Engineer: The target is a putative PIN family toxin from a Clostridium toxin-antitoxin system: MRVVIDTCVMIAGTMGQTYEKQILNLVRMNKIEMIYSQDVLTEYLLAPTNFLLKANKNNKLSDRQIKHSAYKLSNSMSFFICNCAKHIVVKADGQYLEDKSDDKLINLAIDGNAKYIVSINCDLFEEVNVKNKNGESIVSISPYQFMRLFK

The starting design is a 90-residue minibinder: MTPEEKDEIWDKAEDEFDDIFFEAFDEVIEIKKKKKDKEEKEKEIDKVVKKFLDKFKRVLMLYFKAIDLSKDKIEEVLSVFLILFLAFVD

How does it sit on the target?

Analyst: This three-helix binder has no reliable placement there. All structures and outcomes here come from computational prediction, not measurement.

Engineer: What does F22Y+K73E do to the binder?

Analyst: Phe22 in helix 1 and Lys73 in helix 3 have no defined partners to begin with. The predicted effect is negative. The binder remains unplaced, so contacts cannot explain the decline.

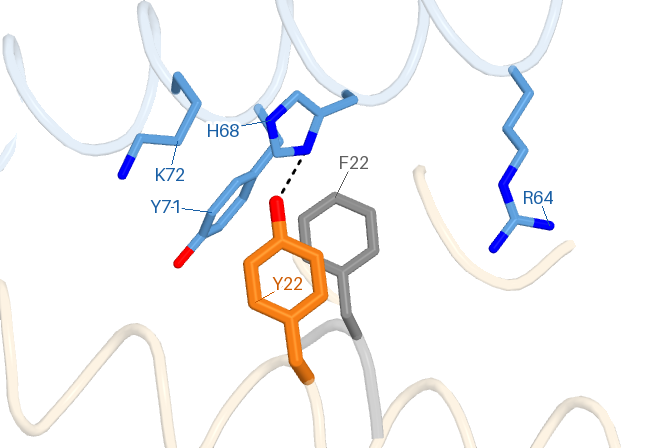
F22Y is shown with target Arg64, His68, Tyr71 and Lys72, with the old side chain gray, the new one orange and target residues blue. Dashes in these pictures mark polar contacts in a single prediction; the text follows the consensus of the predictions, so the two can differ.

Engineer: And F22M, replacing that same phenylalanine?

Analyst: The predicted effect is neutral. Met22 lies against target Arg64 and His68, but those contacts bring no clear advantage, and the start remains the running best.

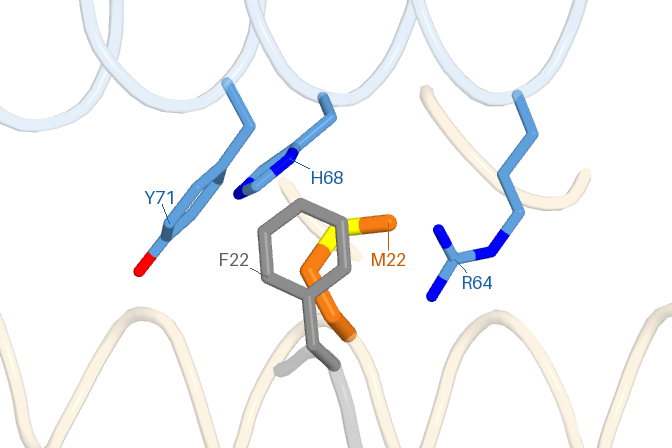
F22M is shown with target Arg64, His68 and Tyr71.

Engineer: What about larger rings, with F22W+F81W?

Analyst: Like Phe22, Phe81 in the binder's helix 3 has no assignable contacts. The prediction is essentially unchanged. Even with the added aromatic surface, the binder finds no settled position.

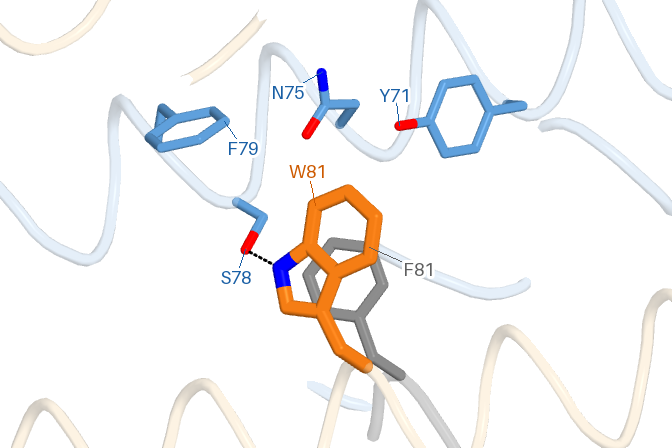
F81W, from the paired substitution, appears with target Tyr71, Asn75, Ser78 and Phe79.

Engineer: And F81W alone?

Analyst: Against the same unplaced start, the predicted effect is negative. Placement stays uncertain. F22W may have offset this cost in the pair, though no contacts show how.

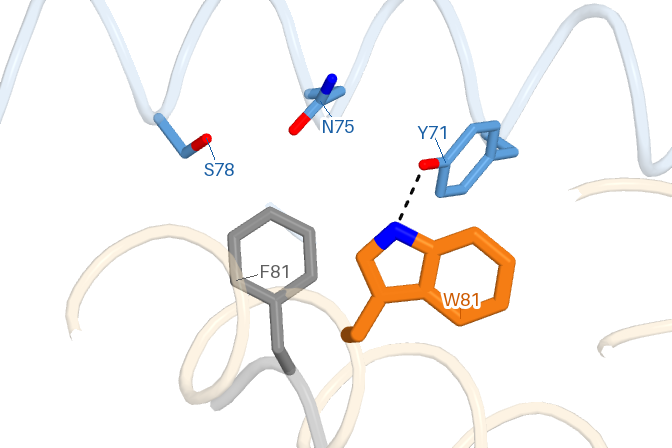
F81W alone appears with target Tyr71, Asn75 and Ser78.

Engineer: What happens with F88I, near the end of helix 3?

Analyst: Binder Phe88 has no established partner, and the predicted effect of isoleucine is neutral. The design still lacks a dependable orientation, so the substitution is dropped.

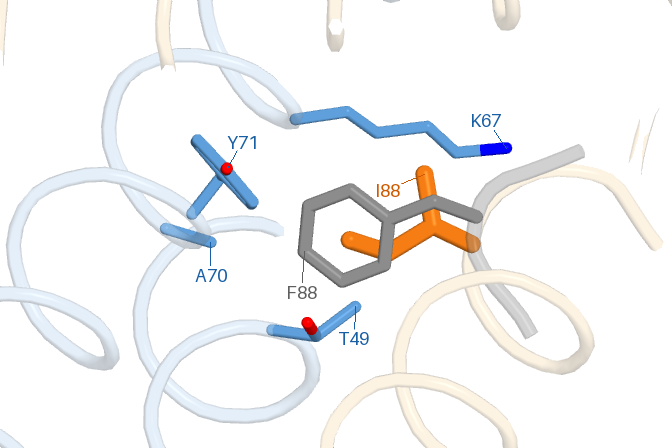
F88I is drawn with target Thr49, Lys67, Ala70 and Tyr71.

Engineer: How about F88L, at the same position?

Analyst: The predicted effect is strongly positive, making this the running best. The binder now settles against the target, with Leu88 contacting target Thr49 and Lys67 and making a backbone hydrogen bond to that lysine. Shape probably matters more than hydrophobicity alone: leucine is smaller than phenylalanine and branches farther from the backbone than isoleucine, so it may fit where neither does.

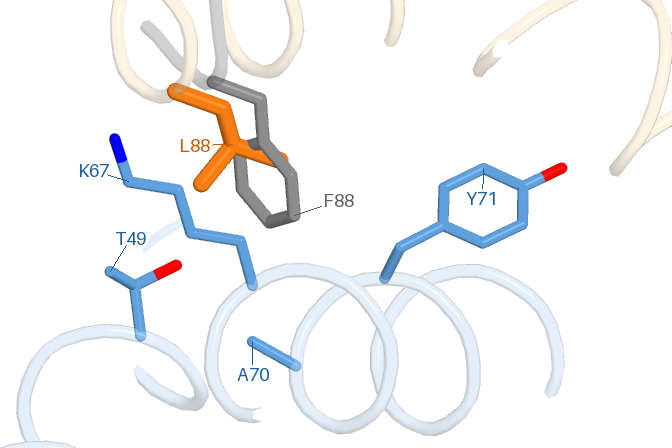
F88L is drawn with target Thr49, Lys67, Ala70 and Tyr71.

Engineer: With Leu88 carried forward, what does F56I+E76V do?

Analyst: Phe56 in helix 2 grazes target Tyr71. Glu76 in helix 3 hydrogen-bonds to target Tyr36 and His87 and rests against Leu41. The pair has a negative predicted effect. Ile56 keeps no consistent contact, and Val76 only brushes target Tyr36 and Leu41. Binder Phe81 and Leu84 also lose packing. The shorter side chains may lack reach, but their effects cannot be separated.

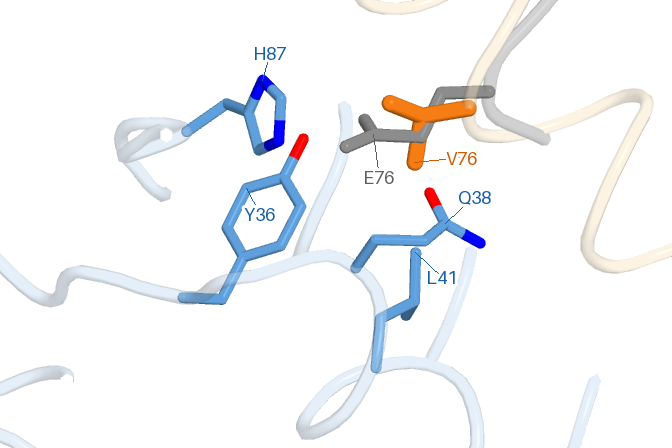
E76V is shown with target Tyr36, Gln38, Leu41 and His87.

Engineer: What about I83F?

Analyst: Ile83, in helix 3, sits against target Leu46. Here the predicted effect is negative. Phe83 still meets that leucine, but binder Leu84 no longer does, and binder Glu76 loses its hydrogen bond to target His87. The bulkier ring may disturb how its neighbours sit.

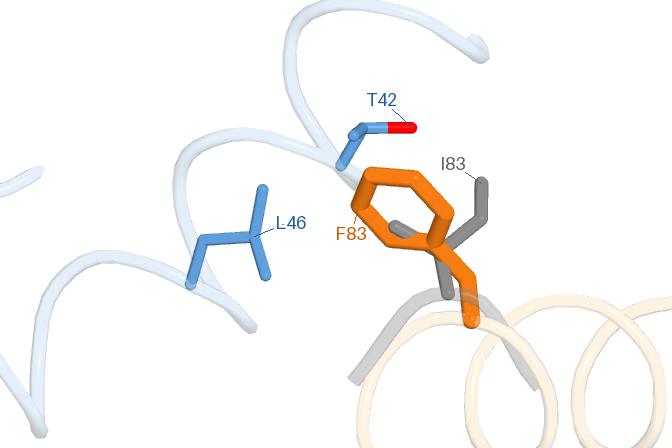
I83F appears beside target Thr42 and Leu46.

Engineer: How does F17Q fare in helix 1?

Analyst: Phe17 makes only glancing contact with target Tyr71 and Asn75. The predicted effect is positive, and Gln17 joins the running best. It forms a backbone hydrogen bond with target Tyr71 and a hydrogen bond with Asn75, while binder Glu76 gains contact with target Gln38. An amide probably suits this spot because it can pair with polar groups that the ring could not.

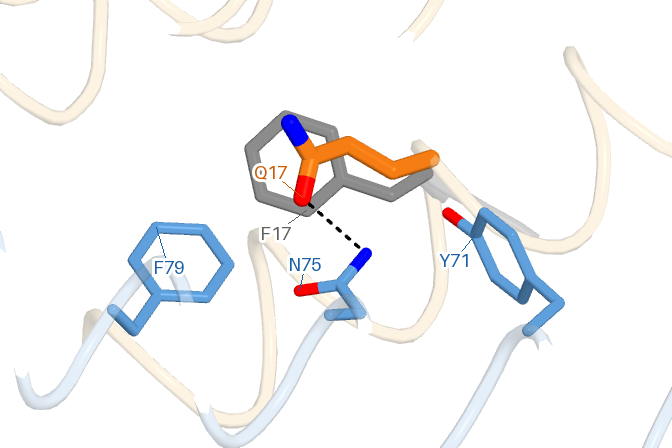
F17Q appears with target Tyr71, Asn75 and Phe79.

Engineer: What comes of F21P+L88H?

Analyst: Phe21 in helix 1 leans on target Tyr71, and Leu88 holds its place at target Thr49 and Lys67. The predicted effect is strongly negative. The binder no longer has a reliable placement. Proline tends to disrupt helices, and histidine puts a polar ring where leucine fitted, so either or both could be responsible.

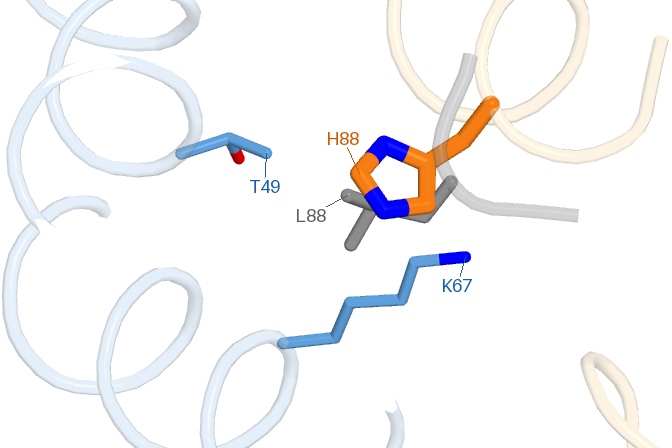
L88H is shown with target Thr49 and Lys67, with the variant laid onto the earlier design's pose.

Engineer: And D18Q?

Analyst: Asp18 in helix 1 forms a salt bridge with target Lys72, hydrogen-bonds to His68, and lies against both His68 and Tyr71. The substitution's predicted effect is negative. Gln18 keeps the other contacts but loses the salt bridge, and binder Gln17 loses its backbone hydrogen bond. That suggests a negative charge is useful beside this target lysine.

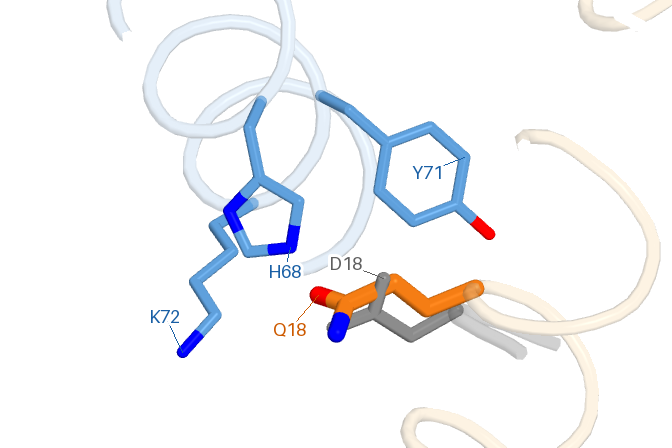
D18Q is drawn with target His68, Tyr71 and Lys72.

Engineer: What does E14K+F22L+M61L+V80I do?

Analyst: In helix 1, Glu14 skims target Lys72 and Asn75, while Phe22 meets target His68 and Tyr71. Met61 in helix 2 has no lasting target contact. Val80 in helix 3 nestles against target Leu41, Thr42 and Leu45. Together the substitutions have a positive predicted effect, and all are carried forward.

Lys14 now lies along target Ser76 and Phe79, Leu22 retains only target His68, and Leu61 stays off the interface. Ile80 keeps valine's partners and adds target Leu46, perhaps filling that mostly hydrophobic patch better with its extra carbon. Other contacts come and go, and no single substitution can take the credit.

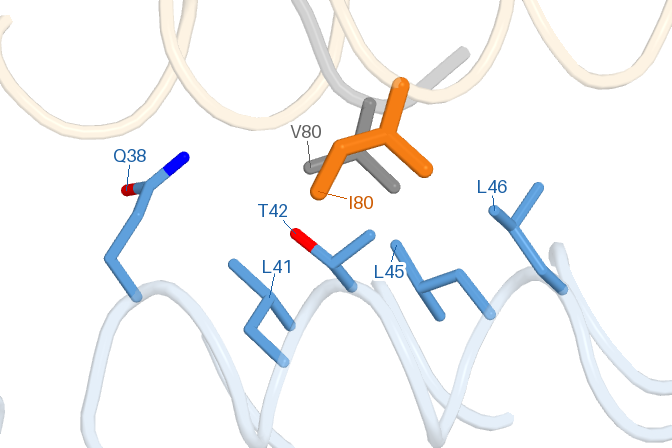
V80I is shown with target Gln38, Leu41, Thr42, Leu45 and Leu46.

Engineer: What about F52L in helix 2?

Analyst: Phe52 has just a faint contact with target Tyr71. The predicted effect is negative, and large. Leu52 has no stable target contact, and packing disappears between binder Ala13 and target Phe79, binder Phe64 and target Cys82, and binder Ile80 and target Thr42, though binder Leu84 and Leu88 gain partners. Losing so faint a contact hardly explains the size of the drop. The ring may instead brace the binder's helices in their arrangement.

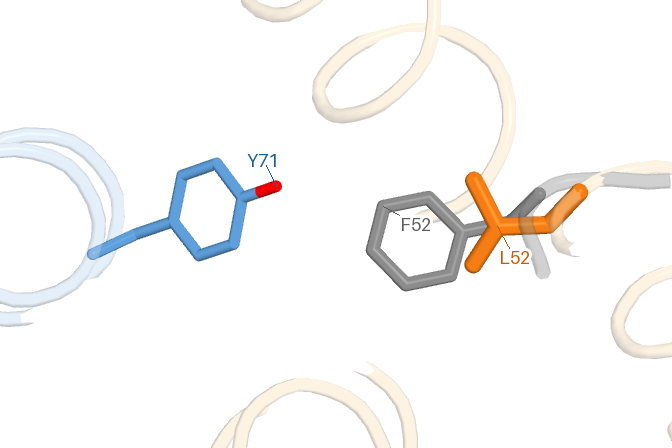
F52L appears beside target Tyr71.

Engineer: How does L69Y+E76M turn out?

Analyst: Leu69, in a binder loop, touches target Cys82 and Asn83. Glu76 by now only brushes target Tyr36, Gln38, Leu41 and His87. The predicted effect is positive, so this design becomes the running best. Tyr69 makes no persistent target contact, while Met76 settles against target Gln38, Leu41 and His87. Methionine may supply nonpolar reach that valine lacked, but neither substitution at position 76 appears alone, so that remains an inference.

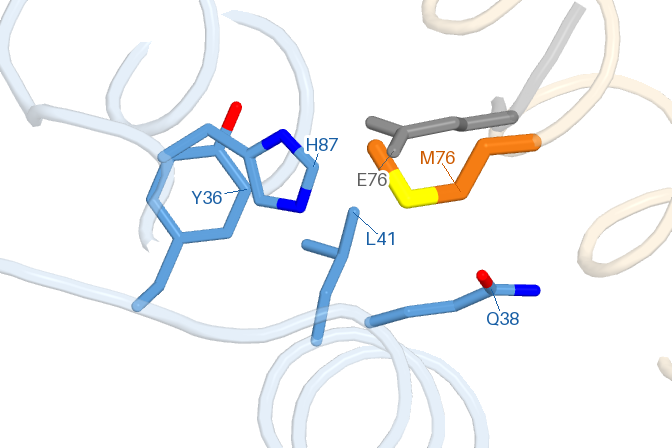
E76M is drawn with target Tyr36, Gln38, Leu41 and His87.

Engineer: And F81Q?

Analyst: Phe81 in helix 3 is surrounded by target Leu45, Tyr71, Ser74, Asn75 and Ser78. Replacing it has a negative predicted effect. Gln81 hydrogen-bonds to target Tyr71 and Asn75 but retains packing only with Tyr71, and binder Gln17 loses its backbone hydrogen bond. The new bonds apparently cannot replace the ring's broad contact. Since tryptophan alone also hurt in the starting design, phenylalanine may offer a suitable size as well as suitable chemistry.

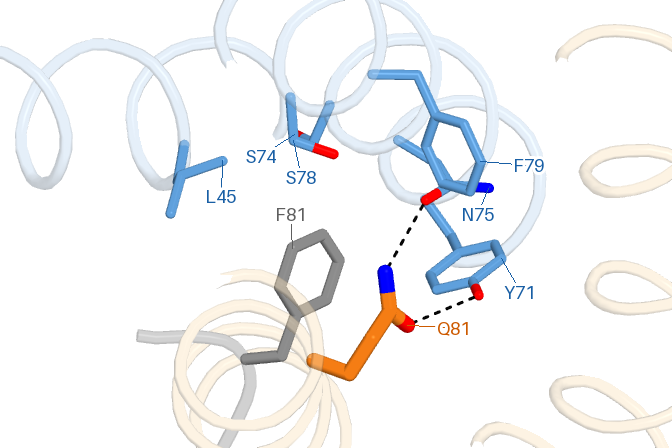
F81Q is shown with target Leu45, Tyr71, Ser74, Asn75, Ser78 and Phe79.

Engineer: Which design is best overall?

Analyst: The one carrying E14K+F17Q+F22L+M61L+L69Y+E76M+V80I+F88L. Its predicted effect relative to the start is strongly positive, and its interface is modelled with confidence. Its sequence is: MTPEEKDEIWDKAKDEQDDIFLEAFDEVIEIKKKKKDKEEKEKEIDKVVKKFLDKFKRVLLLYFKAIDYSKDKIEMVLSIFLILFLALVD

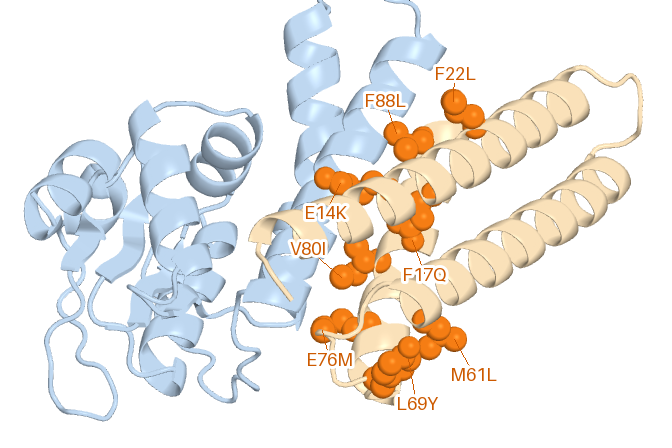
The final complex shows the target in pale blue and the binder in pale orange, with side chains that differ from the start as orange spheres.

Engineer: So what does this target want from a binder?

Analyst: The predictions favor covering its helical face mainly with binder helices 1 and 3. On helix 3, they favor well-fitted nonpolar side chains: Met76 and Ile80 near target Leu41, Ile83 and Leu84 at target Leu46, and Phe81 between target Leu45 and Tyr71. Binder Leu88, at target Thr49 and Lys67, gives the clearest single gain.

On helix 1, they favor mixed chemistry. Aromatic Trp10 and Phe21 meet target Phe79 and Tyr71 respectively, the Gln17 amide pairs with target Asn75, and acidic Asp18 and Asp26 sit by target Lys72 and Arg64. Some of these, including binder Trp10 and Asp26, are supported by modelled contacts alone.

Within the binder, the predictions argue against neutralizing Asp18, swapping Ile83 for a bulky ring, making Phe81 larger or polar, and probably putting proline in helix 1. They also favor keeping Phe52, which shows that a residue can matter greatly while making little contact with the target.